User: The target is a DUF985 domain-containing protein from Gammaproteobacteria.

Target sequence: MTDPLPPTPACSARQLLTALNLEPHTEGGYYRRTFQTDQRPMLASAGGQRYLMTSIYYLLTGDSPIGHFHLNQSDILHYFHLGDALEYCLVYPDGRLETRVMGSDVLAGQCLQLHVPGGVWKASRLLPGAAGYGLISEAVCPGFDYADMQLGCKRQLSERFPRHAKLFERLCQS

Starting binder: GKMRLYKVIIYVLDFETDTAKRVVFEAEIDEDEVDELIGENGFYIYYDEERDILYYIFFRLLEEVN

A model of the two together, with the target as the first chain:
Amino acid sequence: MTDPLPPTPACSARQLLTALNLEPHTEGGYYRRTFQTDQRPMLASAGGQRYLMTSIYYLLTGDSPIGHFHLNQSDILHYFHLGDALEYCLVYPDGRLETRVMGSDVLAGQCLQLHVPGGVWKASRLLPGAAGYGLISEAVCPGFDYADMQLGCKRQLSERFPRHAKLFERLCQS
Amino acid sequence: GKMRLYKVIIYVLDFETDTAKRVVFEAEIDEDEVDELIGENGFYIYYDEERDILYYIFFRLLEEVN
Repeated sequence: MTDPLPPTPACSARQLLTALNLEPHTEGGYYRRTFQTDQRPMLASAGGQRYLMTSIYYLLTGDSPIGHFHLNQSDILHYFHLGDALEYCLVYPDGRLETRVMGSDVLAGQCLQLHVPGGVWKASRLLPGAAGYGLISEAVCPGFDYADMQLGCKRQLSERFPRHAKLFERLCQS
Repeated sequence: GKMRLYKVIIYVLDFETDTAKRVVFEAEIDEDEVDELIGENGFYIYYDEERDILYYIFFRLLEEVN
């Protein structure tokens, strides 16, 4: 029995970067904001005004395969679109680790949608496959602002969550 | 339990060599064993601490085997 050839990806990472006009993200990967609730009242918060909701495309690639650990105050829904599967690591305030894999093989247990609550440390990593990238969208409520986000420091996170020190070594930017 | 035909997808993350690979094959496996491995998560995670290798293993049911 011969294995079938893998299907040709619909497009390359380079084509997606150009077509969707994506730019590098501070945490890794590539993104572009596609939506904000301009026609609705802003939400007041301690850090200033926020849109009720914002949304982005987010892309991991071979040259930028890690969305490094960060924490956001907002809830984020992630929606898988196409490409290779993405590993998601979630470290909760009590130290519990949850691992999820976003991808198209729903019948094998990959998920198309993932909720990450505010206050949860999150990192993502591109898994190997035929495409060499993975594309998602993130919807953020209250809308994203850098003032609500912290990049993870491996030393500080390892001191707080010592059992996950190897994870932070691998997936923190600094 | 019943033997079933599964498509098995394994991601192998080797942190010593900083490499990763994806292995796909079909195998006849006892469905109770698969259910036990995947639990509530829907897939199996195994970390080989000695070699610093992380495995993600997915099972997709293809059909029942006689």

Every structure and binding outcome here comes from prediction, not measurement.

The first mutant has tyrosine in place of Leu54, which grazes target Glu87, and glutamate in place of Phe58, which rests against target Val101, Ala108, Gly109 and Gln110. What happens?

Model: The modelled interaction gets much weaker, and no reliable pose emerges. Pushing a charge into a largely nonpolar patch is probably costly, though Tyr54 may contribute.

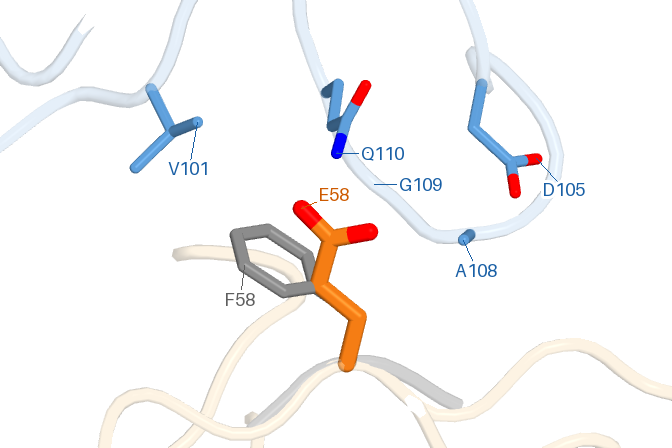
Glutamate (orange) in place of Phe58 (gray), overlaid on the earlier pose, with target residues including Val101 and Ala108 in blue. Dashes in these pictures mark polar contacts in a single prediction; the text counts only contacts that most of the models share.

User: What about lysine in place of Arg22, which lies against target Pro128, and isoleucine in place of Phe59, which skims target Leu107 and Ala108?

Model: This is expected to reduce affinity sharply. The binder has no dependable placement, and the old contacts do not explain so large a loss.

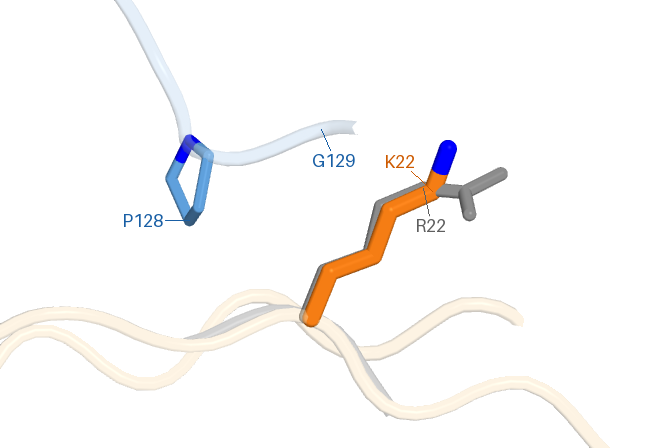
Lysine in place of Arg22, beside target Pro128 and Gly129.

User: Suppose lysine goes in place of Arg22, Ile45 and Glu49, which respectively touch target Pro128, Thr99 and, faintly, Lys166.

Model: The modelled interaction gets stronger, making this the current lead. Lys22 still meets target Pro128, Lys45 hydrogen-bonds to target Thr99, and Lys49 has no lasting partner. Binder Lys7 gains a salt bridge to target Asp105, and binder Phe43 reaches target Thr99. The new polar pairings may help, but no replacement is isolated.

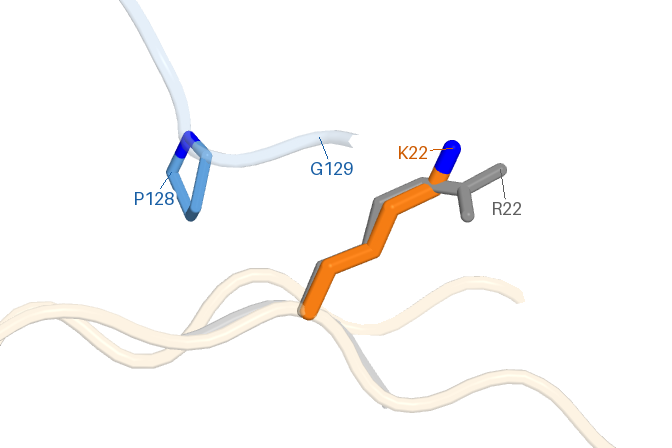
Lysine in place of Arg22, with target Pro128 and Gly129.

User: On that lead, what about methionine in place of Lys21, which brushes target Pro128, and leucine in place of Phe59, at the edge of target Leu107 and Ala108?

Model: These are expected to reduce affinity. Both remain marginal contacts. Binder Phe43 loses target Thr99, while binder Ile9 and Tyr56 gain target Asp105 and Val101, respectively. The cause is unclear.

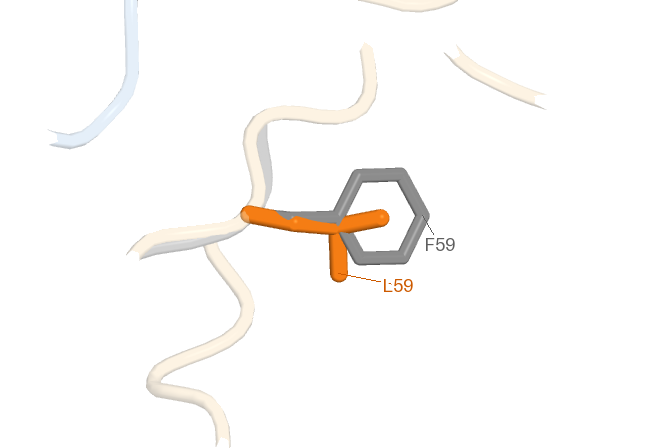
Leucine in place of Phe59, with no target residue near enough to show.

User: And methionine in place of Tyr11, with threonine in place of Leu54? The tyrosine hydrogen-bonds to target Gln110 and covers target Leu127 and Pro128; the leucine grazes target Glu87 and Arg125.

Model: Predicted affinity falls steeply, with no convincing pose. Methionine has neither the ring nor the hydroxyl, a plausible cause, although Thr54 could also matter.

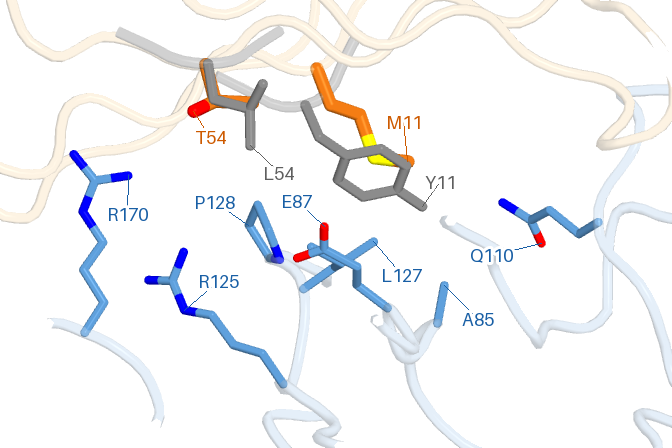
Methionine in place of Tyr11 and threonine in place of Leu54, near target Glu87, Gln110 and Leu127.

User: How about glutamate in place of Tyr47, which hydrogen-bonds to target Lys166, and tyrosine in place of Arg60, which forms a salt bridge with target Asp105 and lies along target Leu107 and Ala108?

Model: The modelled interaction becomes far weaker, and the placement is uncertain. Tyrosine cannot supply the positive charge that target Asp105 pairs with, which is the likelier problem.

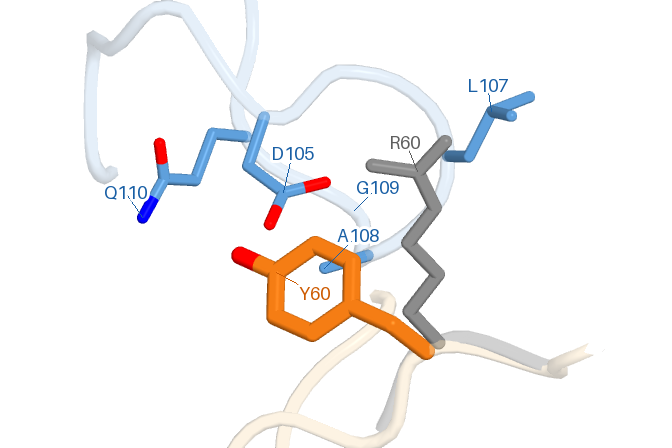
Tyrosine in place of Arg60, overlaid on the earlier pose near target Asp105, Leu107 and Ala108.

User: Binder Tyr56 hydrogen-bonds to target Glu87 and contacts target Thr99. What if arginine takes its place, with valine in place of Phe58, over target Val101?

Model: A large drop in affinity is expected, and no trustworthy pose appears. Removing both rings probably strips much of the packing surface from the binder's fourth strand.

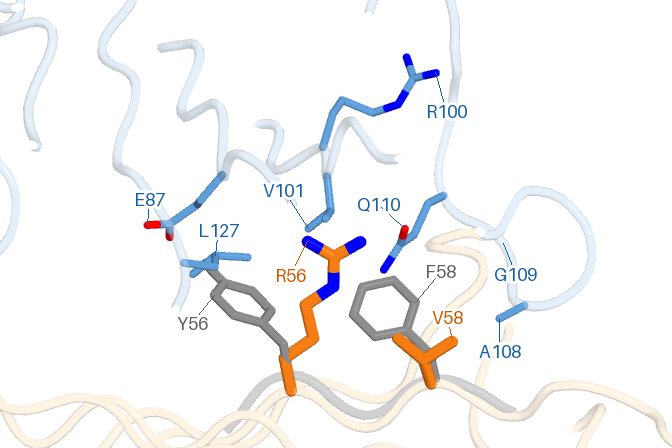
Arginine in place of Tyr56 and valine in place of Phe58, overlaid on the earlier pose near target Glu87 and Val101.

User: Consider leucine in place of Tyr11, tyrosine in place of Leu13 and tryptophan in place of Glu26. The first two touch target Leu127; the third has no stable contact.

Model: The modelled interaction weakens greatly, and the pose changes. Leu11 meets target Ala108 and Gln110, while Tyr13 hydrogen-bonds to target Gln110 and covers target Ala85, Leu127 and Pro128. Trp26 stays unengaged. Recreating the tyrosine's contacts from another position apparently does not preserve the overall fit.

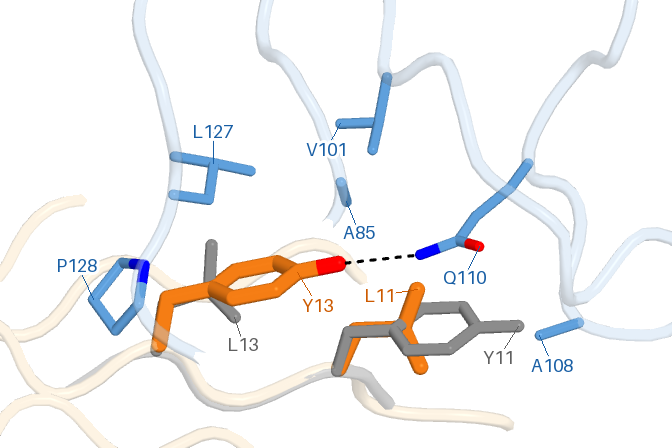
Tyrosine in place of Leu13 and leucine in place of Tyr11 near target Gln110 and Leu127, with the old binder overlaid on the new pose.

User: What about aspartate in place of the unengaged Glu26, with arginine in place of Tyr56, the partner of target Glu87?

Model: The pair is expected to reduce affinity severely, leaving no reliable pose. Since the change at 26 is mild, losing Tyr56 is the likely cause. An opposite charge near target Glu87 seems a poor substitute for the ring and hydroxyl.

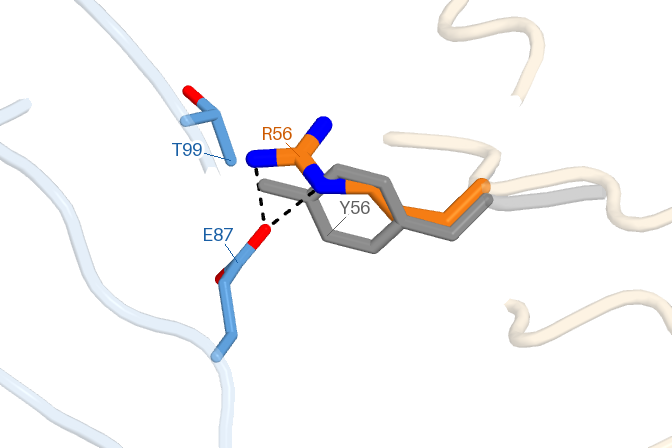
Arginine in place of Tyr56, beside target Glu87 and Thr99.

User: And valine in place of Phe59, which skims target Leu107, plus aspartate in place of Arg60, which pairs with target Asp105?

Model: The modelled interaction is much weaker, without a settled pose. Aspartate would put like charges together where there was a salt bridge, though Val59 may add to the loss.

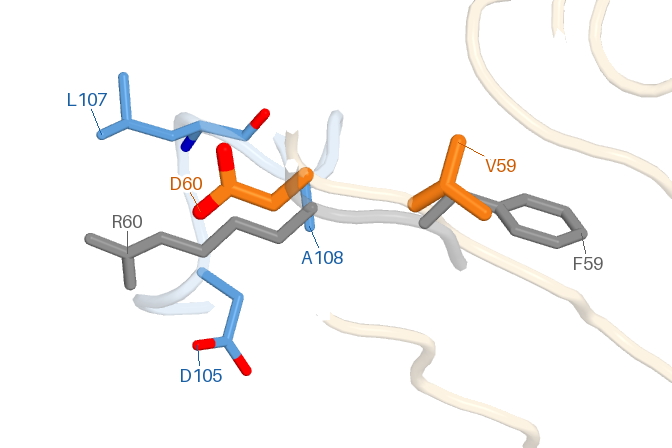
Aspartate in place of Arg60 and valine in place of Phe59, near target Asp105, Leu107 and Ala108.

User: What follows from arginine in place of Lys7, also paired with target Asp105, and lysine in place of Ala20, against target Pro128?

Model: Expected affinity is reduced. Lys20 keeps the proline contact, but Arg7 has no steady partner. The lost salt bridge may be responsible: keeping a charge does not guarantee keeping its geometry.

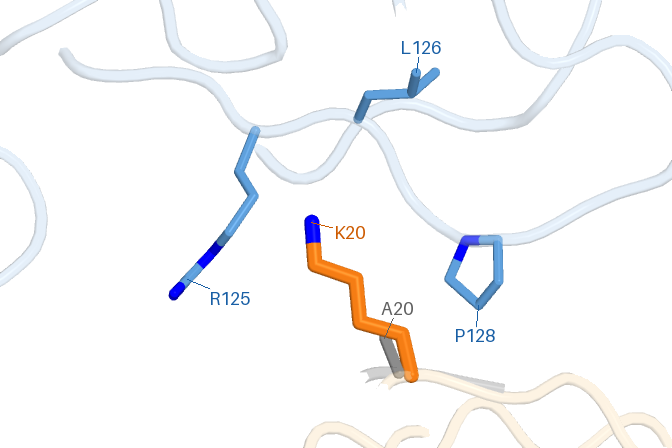
Lysine in place of Ala20, near target Arg125, Leu126 and Pro128.

User: How about methionine in place of the unengaged Glu26, and tyrosine in place of Asp52, which forms a salt bridge with target Arg170?

Model: This mutant's modelled interaction is far weaker. Met26 touches target Met1, and binder Tyr56 gains target Val101, but Tyr52 only grazes target Lys166. Binder Phe15 loses target Arg125, and binder Tyr47 loses its hydrogen bond. Removing an acid from this basic patch probably outweighs the gains.

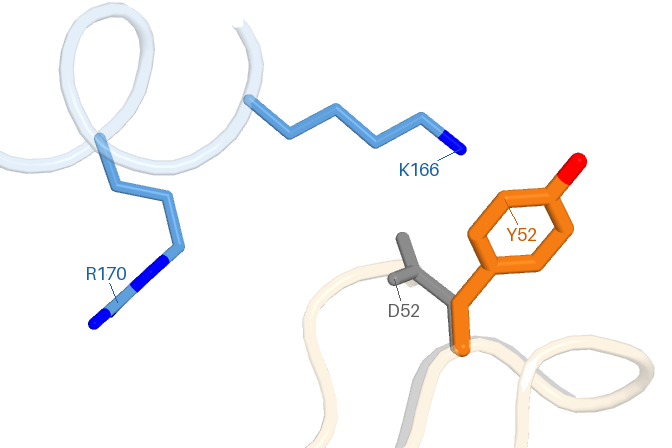
Tyrosine in place of Asp52, beside target Lys166 and Arg170.

User: Take tryptophan in place of Tyr11 and proline in place of Lys22, both on target Pro128, with isoleucine in place of Arg60, opposite target Asp105.

Model: Together they are expected to reduce affinity greatly, and no clear pose results. Tryptophan may crowd the site, proline can disrupt a strand, and isoleucine cannot form a salt bridge. Their effects cannot be separated.

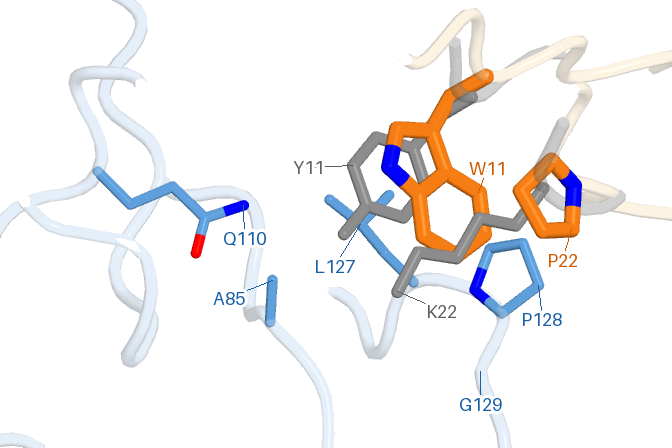
Tryptophan in place of Tyr11 and proline in place of Lys22, overlaid on the earlier pose near target Gln110, Leu127 and Pro128.

User: What about serine in place of Ala20, on target Pro128, and glutamate in place of Tyr47, hydrogen-bonded to target Lys166?

Model: This is expected to enhance affinity and becomes the current lead. Ser20 retains the proline contact, and Glu47 forms a salt bridge with target Arg170, plausibly suiting the basic patch. That also points to losing binder Arg60 as the trouble in the earlier Glu47 mutant.

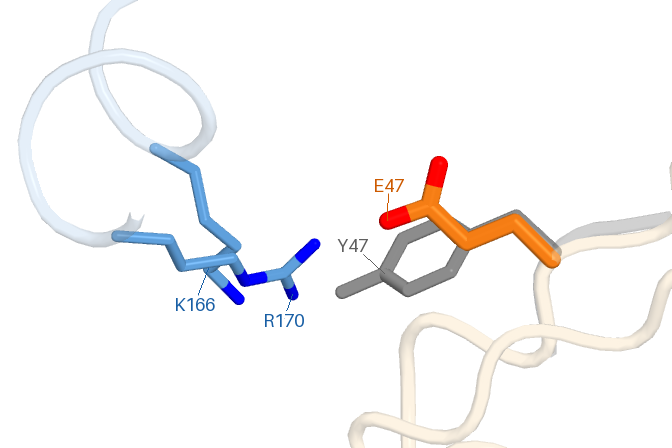
Glutamate in place of Tyr47, beside target Lys166 and Arg170.

User: And arginine in place of Asn41, which brushes target Gly109, with glutamate in place of the partnerless Lys49?

Model: The modelled interaction strengthens, so both loop replacements join the current lead. Glu49, the starting residue restored, now forms a salt bridge with target Lys166. Arg41 only grazes target Thr99, and binder Phe43 gains target Arg100. Better charge matching is a likely reason, though neither replacement appears alone.

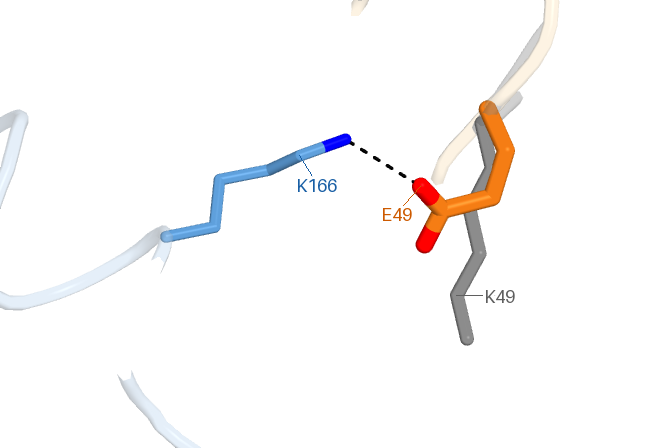
Glutamate in place of Lys49, beside target Lys166.

User: What of tyrosine in place of Phe15, which rests on target Arg125 and Arg170, and alanine in place of Lys21, just reaching target Pro128?

Model: Predicted affinity goes down. Tyr15 hydrogen-bonds to target Arg125 and still meets target Arg170, while Ala21 stays peripheral. Binder Phe43 loses target Arg100, but the contacts give no firm explanation.

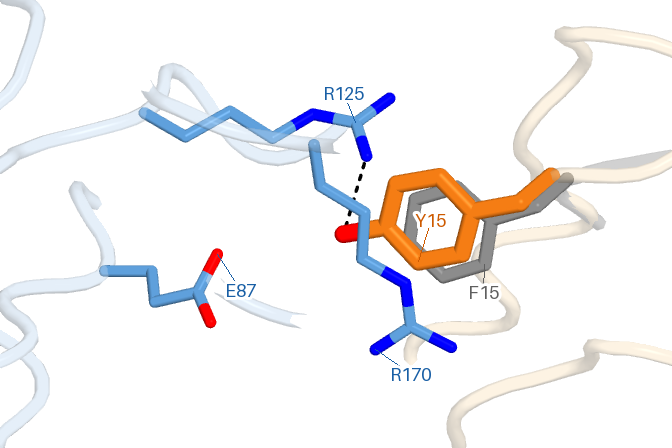
Tyrosine in place of Phe15, near target Glu87, Arg125 and Arg170.

User: Suppose phenylalanine goes in place of Tyr11, leucine in place of Ser20 and isoleucine in place of Glu49, whose partners include target Gln110, Pro128 and Lys166, respectively.

Model: The modelled interaction gets far weaker, with no dependable pose. Giving up a hydrogen bond and a salt bridge probably hurts, and the bulkier Leu20 may too.

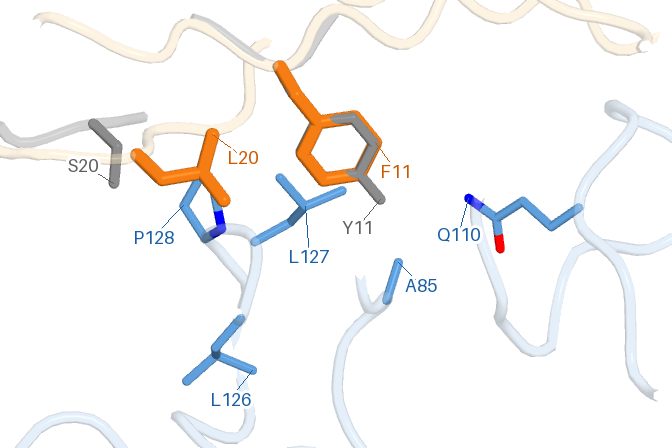
Phenylalanine in place of Tyr11 and leucine in place of Ser20, overlaid on the earlier pose near target Gln110 and Pro128.

User: Which design is best overall, and what does this target want?

Model: The current lead, whose predicted interaction is much stronger than at the start, with a confidently modelled interface. It carries Ser20, Lys22, Arg41, Lys45 and Glu47: GKMRLYKVIIYVLDFETDTSKKVVFEAEIDEDEVDELIGERGFYKYEDEERDILYYIFFRLLEEVN

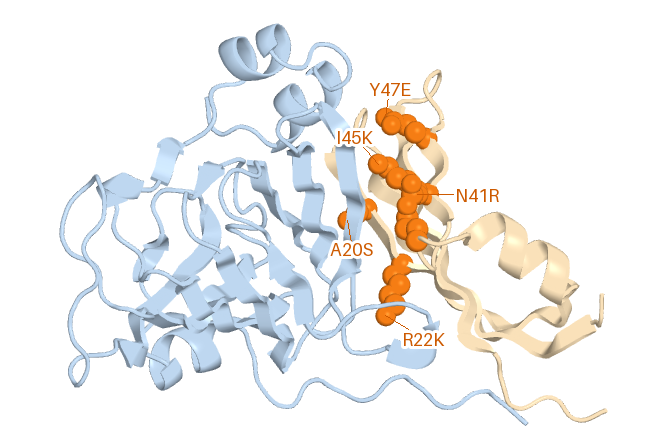
The final complex, with the target pale blue, the binder pale orange and side chains that differ from the start as orange spheres.

The predictions favor an aromatic binder face: Tyr11 on target Gln110, Leu127 and Pro128, Tyr56 on target Glu87 and Thr99, and Phe58 on target Val101 and Ala108. Binder Leu13, Phe15 and Phe43 add nonpolar packing, a small residue at 20 sits against target Pro128, and binder Lys45 hydrogen-bonds to target Thr99.

They also favor matched charges, with basic Lys7 and Arg60 facing target Asp105, and acidic Glu47, Glu49 and Asp52 facing the target's Lys166 and Arg170 patch. Although the replacements all come in combination, the predictions argue against replacing the central aromatics, removing those charges, or assuming that a lightly contacting residue such as binder Phe59 is free to change.